# A helical minibinder against the MvaT DNA-binding domain-containing protein

The starting design is a 67-residue minibinder whose two helices lie along a helical stretch of the MvaT DNA-binding domain-containing protein from Pseudomonadaceae. All structures and binding effects here are computed, not measured.

Target sequence: MSRLAEYRKLEQQLASQMAELESMKNDSGLQKEIEFETKLRKLLSEYGRSLPDVISLLDPQAGRRKGKGVEPARATRRPREVKVYKHPETGETVETKGGNHRLLKQWKQKHGADKVETWRTK

Starting binder: GASRAELLRQLEELQRQISDLLARVKEEIKSGDGDDDDRDEIERLFEEHAKLMEKFSRVVEALRKRA

Predicted starting complex, target first:
Amino acid sequence: MSRLAEYRKLEQQLASQMAELESMKNDSGLQKEIEFETKLRKLLSEYGRSLPDVISLLDPQAGRRKGKGVEPARATRRPREVKVYKHPETGETVETKGGNHRLLKQWKQKHGADKVETWRTK
Amino acid sequence: GASRAELLRQLEELQRQISDLLARVKEEIKSGDGDDDDRDEIERLFEEHAKLMEKFSRVVEALRKRA
Repeated sequence: MSRLAEYRKLEQQLASQMAELESMKNDSGLQKEIEFETKLRKLLSEYGRSLPDVISLLDPQAGRRKGKGVEPARATRRPREVKVYKHPETGETVETKGGNHRLLKQWKQKHGADKVETWRTK
Repeated sequence: GASRAELLRQLEELQRQISDLLARVKEEIKSGDGDDDDRDEIERLFEEHAKLMEKFSRVVEALRKRA
């Protein structure tokens, strides 16, 4: 008896959640944002374009703001991984491409490699 | 950073999981004869439902914050 009453309470909560989710799905502002993002990603994929390509085409002045002179063309085919670790107690951060970093090695010795891996932010 | 589309998909999946869980609760109530195993299973399902509801609320909050 009380279990059936409890089940019916949860059933009413589900119906309320379904109504809320349906309201969000019918929110025209949210749907327009989702539609725009989806169509934009599809268009860029179809033409092999990226966000910087679009910016260069539509807003030539944005190239000046990006610090022209800039980034030398990076070899993006084989970038070294950049790993960023943050110590939760001291707030110290380690940014390393190879993992042979003295401070990171000390952390692994003190806390264990498994725990230090959980501190990775990137 | 999950996108709004991804957060909405997460809500739809959570809704499906909650709906399936309630169907299981309904079946356990209908088919159980009140022994200790049936009671423990129904209580486990209620606990799982509470966890899913909490997760659902967190995703809704994240979606509204981006809007």

The binder's first helix runs from target Ile34 past Leu21 and Leu14 to Tyr7. Its second helix returns along target Leu10, Gln17 and Met24. Salt bridges join binder Arg4, Glu12 and Arg64 to target Glu33, Lys25 and Glu20, respectively.

Substitutions are always in the binder. Each mutant is compared with the parent sequence, meaning the best design so far.

## Around target Arg3 and Tyr7

Introducing arginine 39 to aspartate is predicted to leave binding about the same. This loop position trades a like charge near target Arg3 for a salt bridge, yet the better charge match brings no clear gain, and the parent sequence stays.

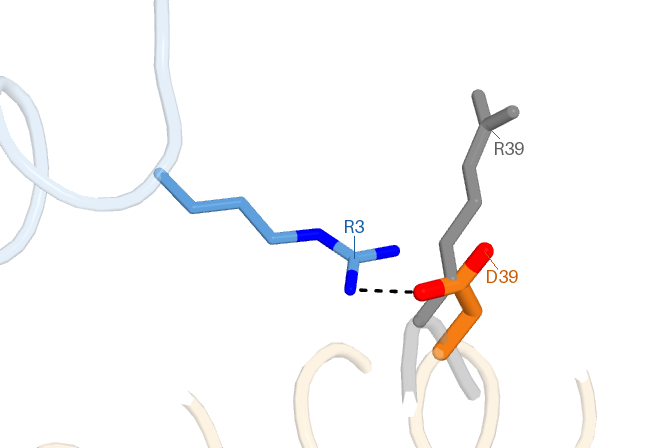
Arginine 39 to aspartate beside target Arg3, with the old side chain gray, the new one orange and target residues blue. Each close-up shows one of several predicted models, with close polar atoms joined by dashes; the discussion ignores those that don't recur across predictions.

The mutant combining glutamate 12 to lysine, leucine 22 to phenylalanine and isoleucine 42 to lysine is predicted to perform worse, with no reliable pose. The lysines would bring positive charge toward target Lys25 and Arg3, and phenylalanine may crowd Leu22's site. Any of these could be responsible.

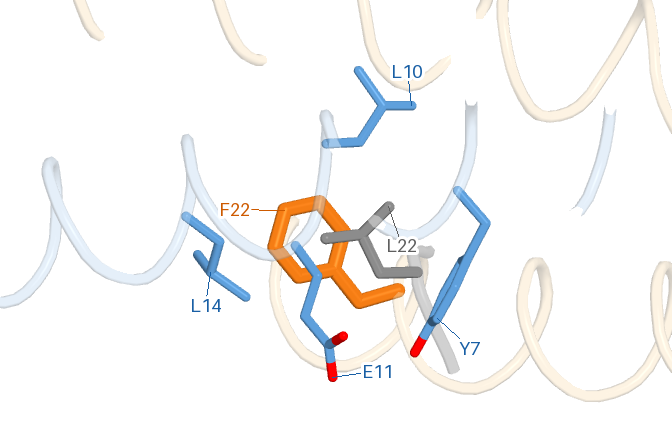
Leucine 22 to phenylalanine, overlaid on the parent's pose, with target Tyr7, Leu10, Glu11 and Leu14.

Assuming the binder acquires leucine 22 to glutamate alone, the complex is expected to be less stable. No dependable pose emerges. Leu22 rests against target Tyr7, Leu10 and Leu14, a greasy patch where burying a carboxylate is probably costly.

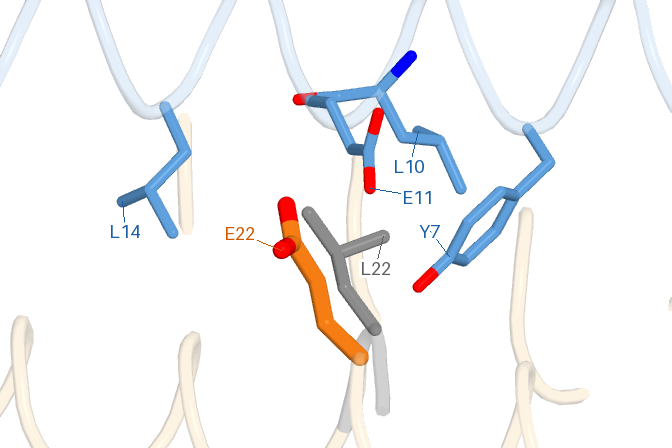
Leucine 22 to glutamate near target Tyr7, Leu10, Glu11 and Leu14.

## The two ends of the site

Introducing arginine 4 to lysine with histidine 49 to tryptophan lowers predicted binding and leaves the pose uncertain. Lysine keeps the charge that pairs with target Glu33, while tryptophan adds bulk against target Leu10. Their effects cannot be separated.

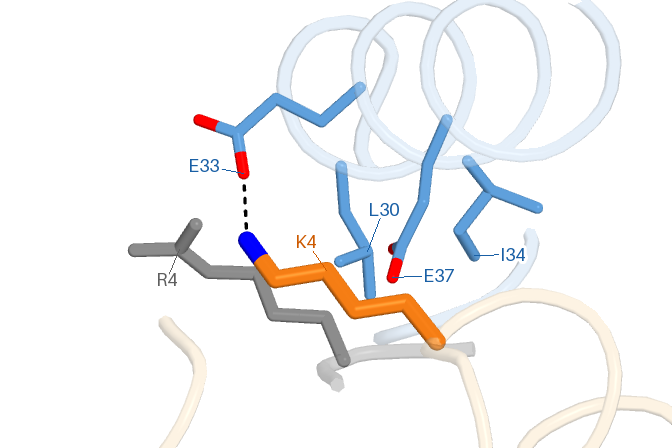
Arginine 4 to lysine with target Leu30, Glu33, Ile34 and Glu37.

Against the target, the lysine 26 to methionine mutant is predicted to perform on par with the parent sequence and is not kept. Both side chains lie against target Tyr7, suggesting that the charge matters little. Farther off, binder Arg4 gains target Glu37 and loses Leu30.

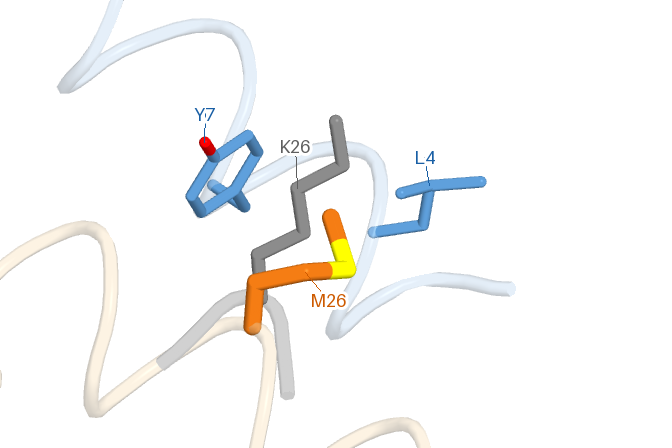
Lysine 26 to methionine with target Leu4 and Tyr7.

With lysine 26 to arginine and arginine 64 to lysine, the modelled complex is about as stable as before. These conservative swaps preserve the contact with target Tyr7 and the salt bridge to target Glu20, respectively. The parent sequence is unchanged.

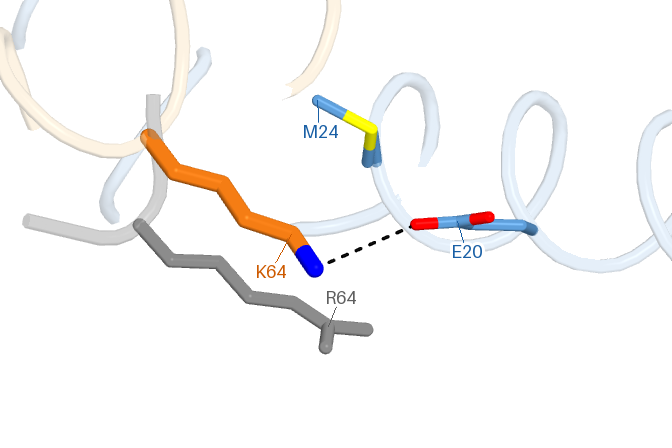
Arginine 64 to lysine with target Glu20 and Met24.

Introducing arginine 4 to leucine raises predicted binding, and this mutant becomes the parent sequence. The salt bridge to target Glu33 goes, but Leu4 nestles against target Glu33, Ile34 and Glu37, with a backbone hydrogen bond to Glu37. Binder Ser3 also reaches target Arg41. A compact hydrophobic side chain seems to suit Ile34 and the glutamates' carbon stems better than a long, charged one.

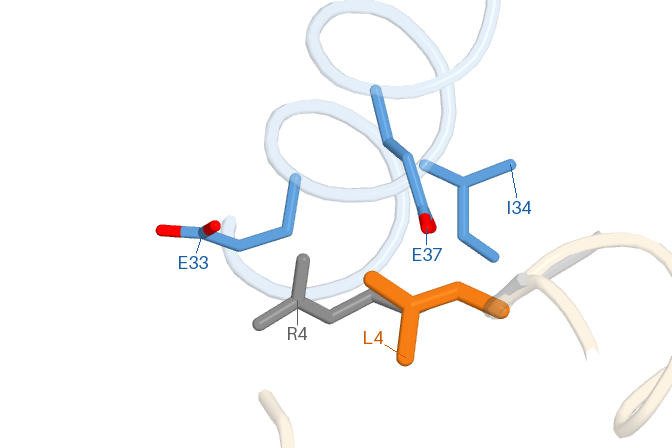
Arginine 4 to leucine, with the old binder overlaid on the new pose, beside target Glu33, Ile34 and Glu37.

## Along the two helices

The leucine 22 to tyrosine mutant is predicted to perform far worse than the parent sequence. Tyrosine keeps leucine's partners, touches target Glu11 and hydrogen-bonds to target Tyr7, while binder Val25 loses Tyr7. The added contacts do not explain the drop, but the results at position 22 suggest a preference for a medium-sized aliphatic side chain.

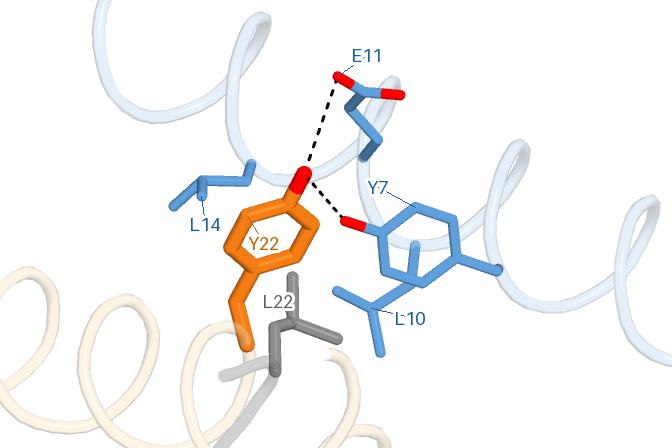
Leucine 22 to tyrosine among target Tyr7, Leu10, Glu11 and Leu14.

Assuming the binder acquires leucine 8 to isoleucine, glutamine 15 to histidine and methionine 53 to isoleucine, the complex is expected to be less stable. Positions 8 and 53 only graze the target before and after. His15 keeps target Met18 but trades Leu21 for Leu14, and binder Glu12 no longer rests against target Lys25. No single cause stands out.

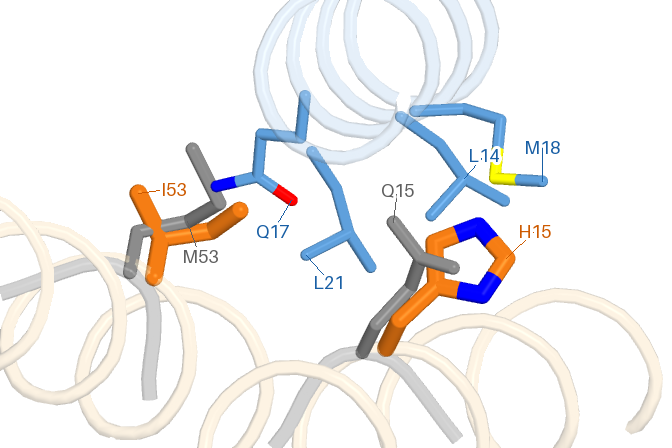
Glutamine 15 to histidine and methionine 53 to isoleucine with target Leu14, Gln17, Met18 and Leu21.

Introducing phenylalanine 56 to leucine, arginine 64 to glutamine and arginine 66 to isoleucine sharply lowers predicted binding, and no reliable pose remains. The mutant gives up the ring against target Gln17 and the charges paired with target Glu20 and Glu37. These losses may add up.

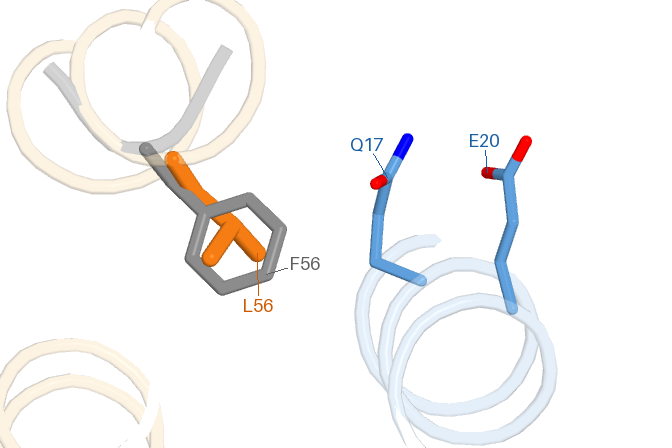
Phenylalanine 56 to leucine near target Gln17 and Glu20.

## The faces around target Leu10 and Leu21

Against the target, the mutant pairing arginine 39 to aspartate with histidine 49 to asparagine is predicted to perform better, and it becomes the parent sequence. Asp39 makes a salt bridge and a backbone hydrogen bond with target Arg3. The smaller Asn49 only brushes target Leu10, which binder Met53 now reaches, and binder Phe46 gains target Tyr7. Asp39 alone was neutral in an earlier parent, so the gain may depend on Asn49 or on the combination.

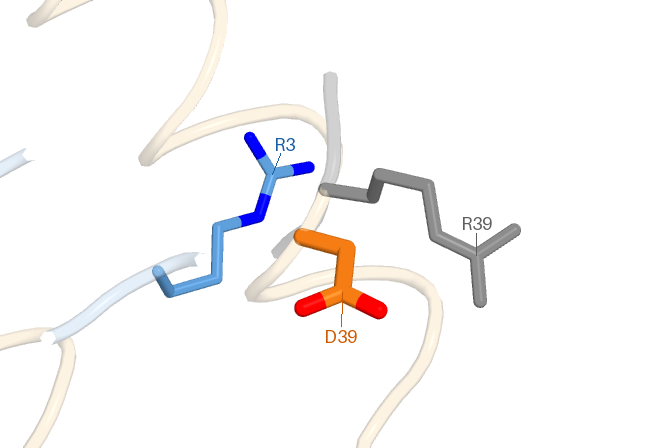
Arginine 39 to aspartate beside target Arg3.

With phenylalanine 46 to arginine and methionine 53 to leucine, the modelled complex is much less stable. Phe46 covers target Glu6, Tyr7 and Leu10, whereas arginine makes only glancing contact. Met53 spans target Leu10, Gln13, Leu14 and Gln17, whereas leucine retains just Gln17. The binder shifts, losing the salt bridge from its Glu12 to target Lys25.

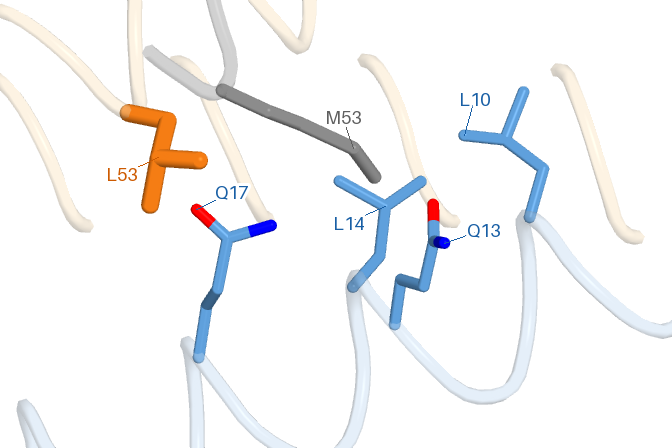
Methionine 53 to leucine with target Leu10, Gln13, Leu14 and Gln17.

Introducing leucine 11 to proline with alanine 67 to serine greatly lowers predicted binding and yields no dependable pose. Leu11 sits against target Leu21 and Met24, while the terminal Ala67 hardly meets the target. Proline is the likelier cause, since it both removes that packing and tends to break helices.

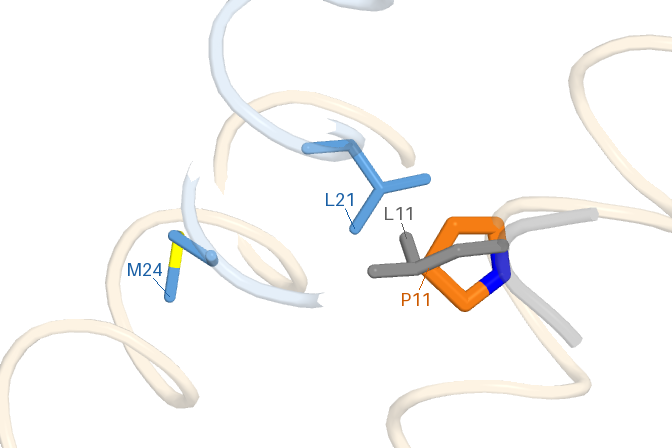
Leucine 11 to proline near target Leu21 and Met24.

The phenylalanine 46 to tyrosine mutant is predicted to perform far worse than the parent sequence. Tyr46 hydrogen-bonds to the backbone of target Glu6 and keeps Leu10, but loses Tyr7. The binder shifts with the same losses seen in the Arg46 mutant, including the contact between its Leu22 and target Tyr7. This site apparently has little tolerance for a polar tip.

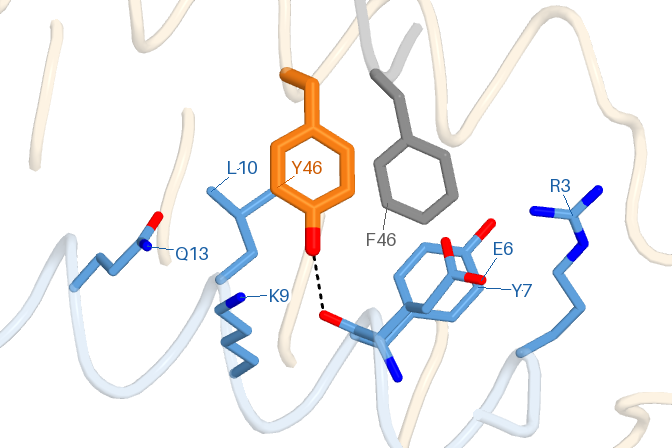
Phenylalanine 46 to tyrosine with target Arg3, Glu6, Tyr7, Lys9, Leu10 and Gln13.

Assuming the binder acquires leucine 11 to serine, lysine 26 to valine and asparagine 49 to arginine, the complex is expected to be far less stable. Its pose is uncertain. Serine removes hydrophobic cover from target Leu21 and Met24, valine shortens the reach toward target Tyr7, and arginine adds bulk and charge near target Leu10. Each could contribute.

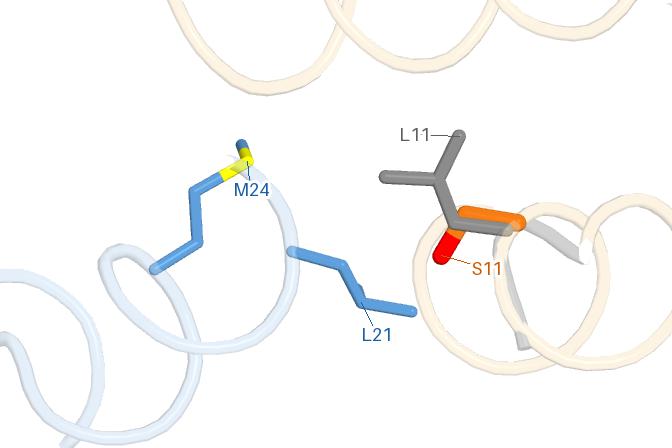
Leucine 11 to serine, overlaid on the parent's pose, with target Leu21 and Met24.

Introducing methionine 53 to glutamine, phenylalanine 56 to histidine and valine 60 to isoleucine strongly lowers predicted binding, leaving no reliable pose. The first two make the face covering target Leu10, Leu14 and Gln17 more polar, a plausible cost. Isoleucine also adds bulk beside target Glu20 and Met24.

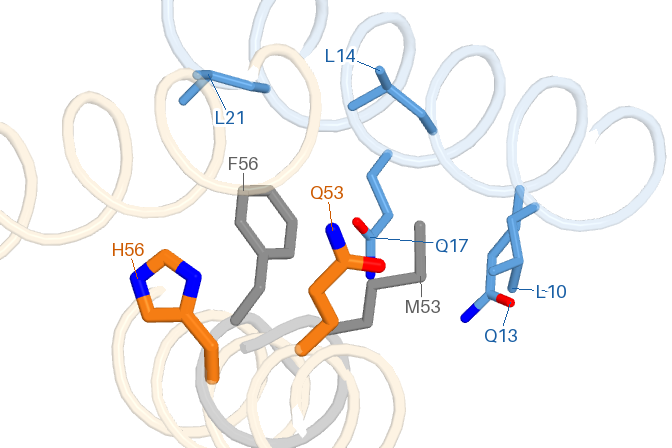
Methionine 53 to glutamine and phenylalanine 56 to histidine, overlaid on the parent's pose, with target Leu10, Gln13, Leu14, Gln17 and Leu21.

## The rim of the interface

The mutant combining glycine 1 to serine, valine 25 to isoleucine and lysine 26 to arginine is predicted to perform better and becomes the parent sequence. Position 1 still only skims target Arg41, positions 25 and 26 still meet target Tyr7, and binder Leu11 and Leu63 lose target Met24. The larger side chains may cover Tyr7 more fully, but the contacts do not show why the mutant improves.

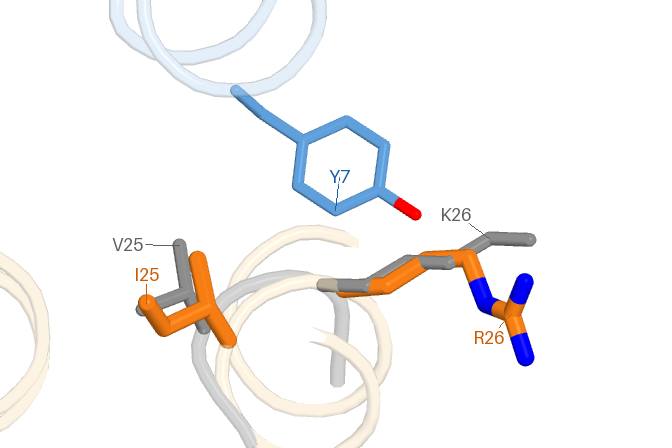
Lysine 26 to arginine and valine 25 to isoleucine beside target Tyr7.

With glutamate 12 to aspartate, aspartate 39 to leucine and phenylalanine 56 to proline, the modelled complex is far less stable and has no dependable pose. Aspartate shortens the reach to target Lys25, leucine cannot form a salt bridge with target Arg3, and proline may disrupt the second helix opposite target Gln17. None is tested alone.

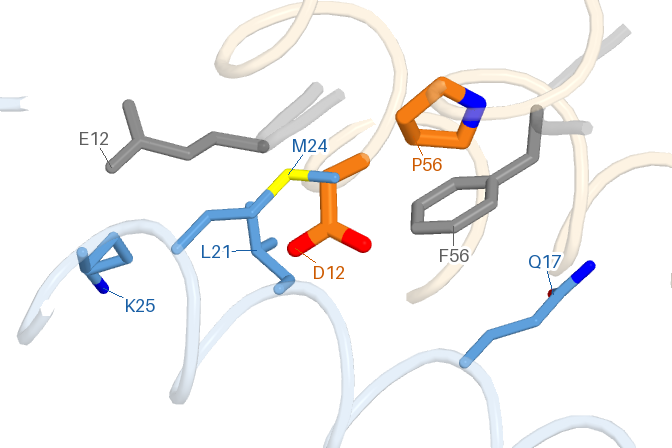
Phenylalanine 56 to proline and glutamate 12 to aspartate, overlaid on the parent's pose, with target Gln17, Leu21, Met24 and Lys25.

## What the target wants from a binder

The best design carries Ser1, Leu4, Ile25, Arg26, Asp39 and Asn49. It is predicted to bind far better than the starting design, with a confidently modelled interface.

Final binder: SASLAELLRQLEELQRQISDLLARIREEIKSGDGDDDDDDEIERLFEENAKLMEKFSRVVEALRKRA

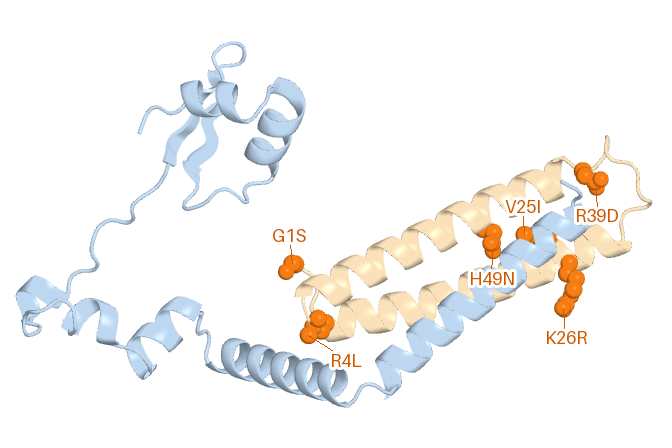
The final complex, with the target pale blue, the binder pale orange and side chains that differ from the start as orange spheres.

The predictions favor closely fitted hydrophobic side chains along the target's helical face. Single substitutions give the clearest evidence: binder Leu22 and Phe46 suit the patch around target Tyr7 and Leu10, and binder Leu4 suits target Ile34 and its neighboring glutamates. Combined substitutions suggest keeping binder Leu11 against target Leu21, and binder Met53 and Phe56 along the stretch from target Leu10 to Gln17. The favored design also has a small polar residue at 49, with Ile25 and Arg26 on target Tyr7.

Its charges complement the target's, with binder Glu12, Asp39, Arg64 and Arg66 facing target Lys25, Arg3, Glu20 and Glu37, although adding a salt bridge does not guarantee a gain. The predictions disfavor glutamate or tyrosine at 22 and a polar tip at 46, even when it adds a hydrogen bond. Less directly, they argue against bulky residues at 49 and proline within either helix.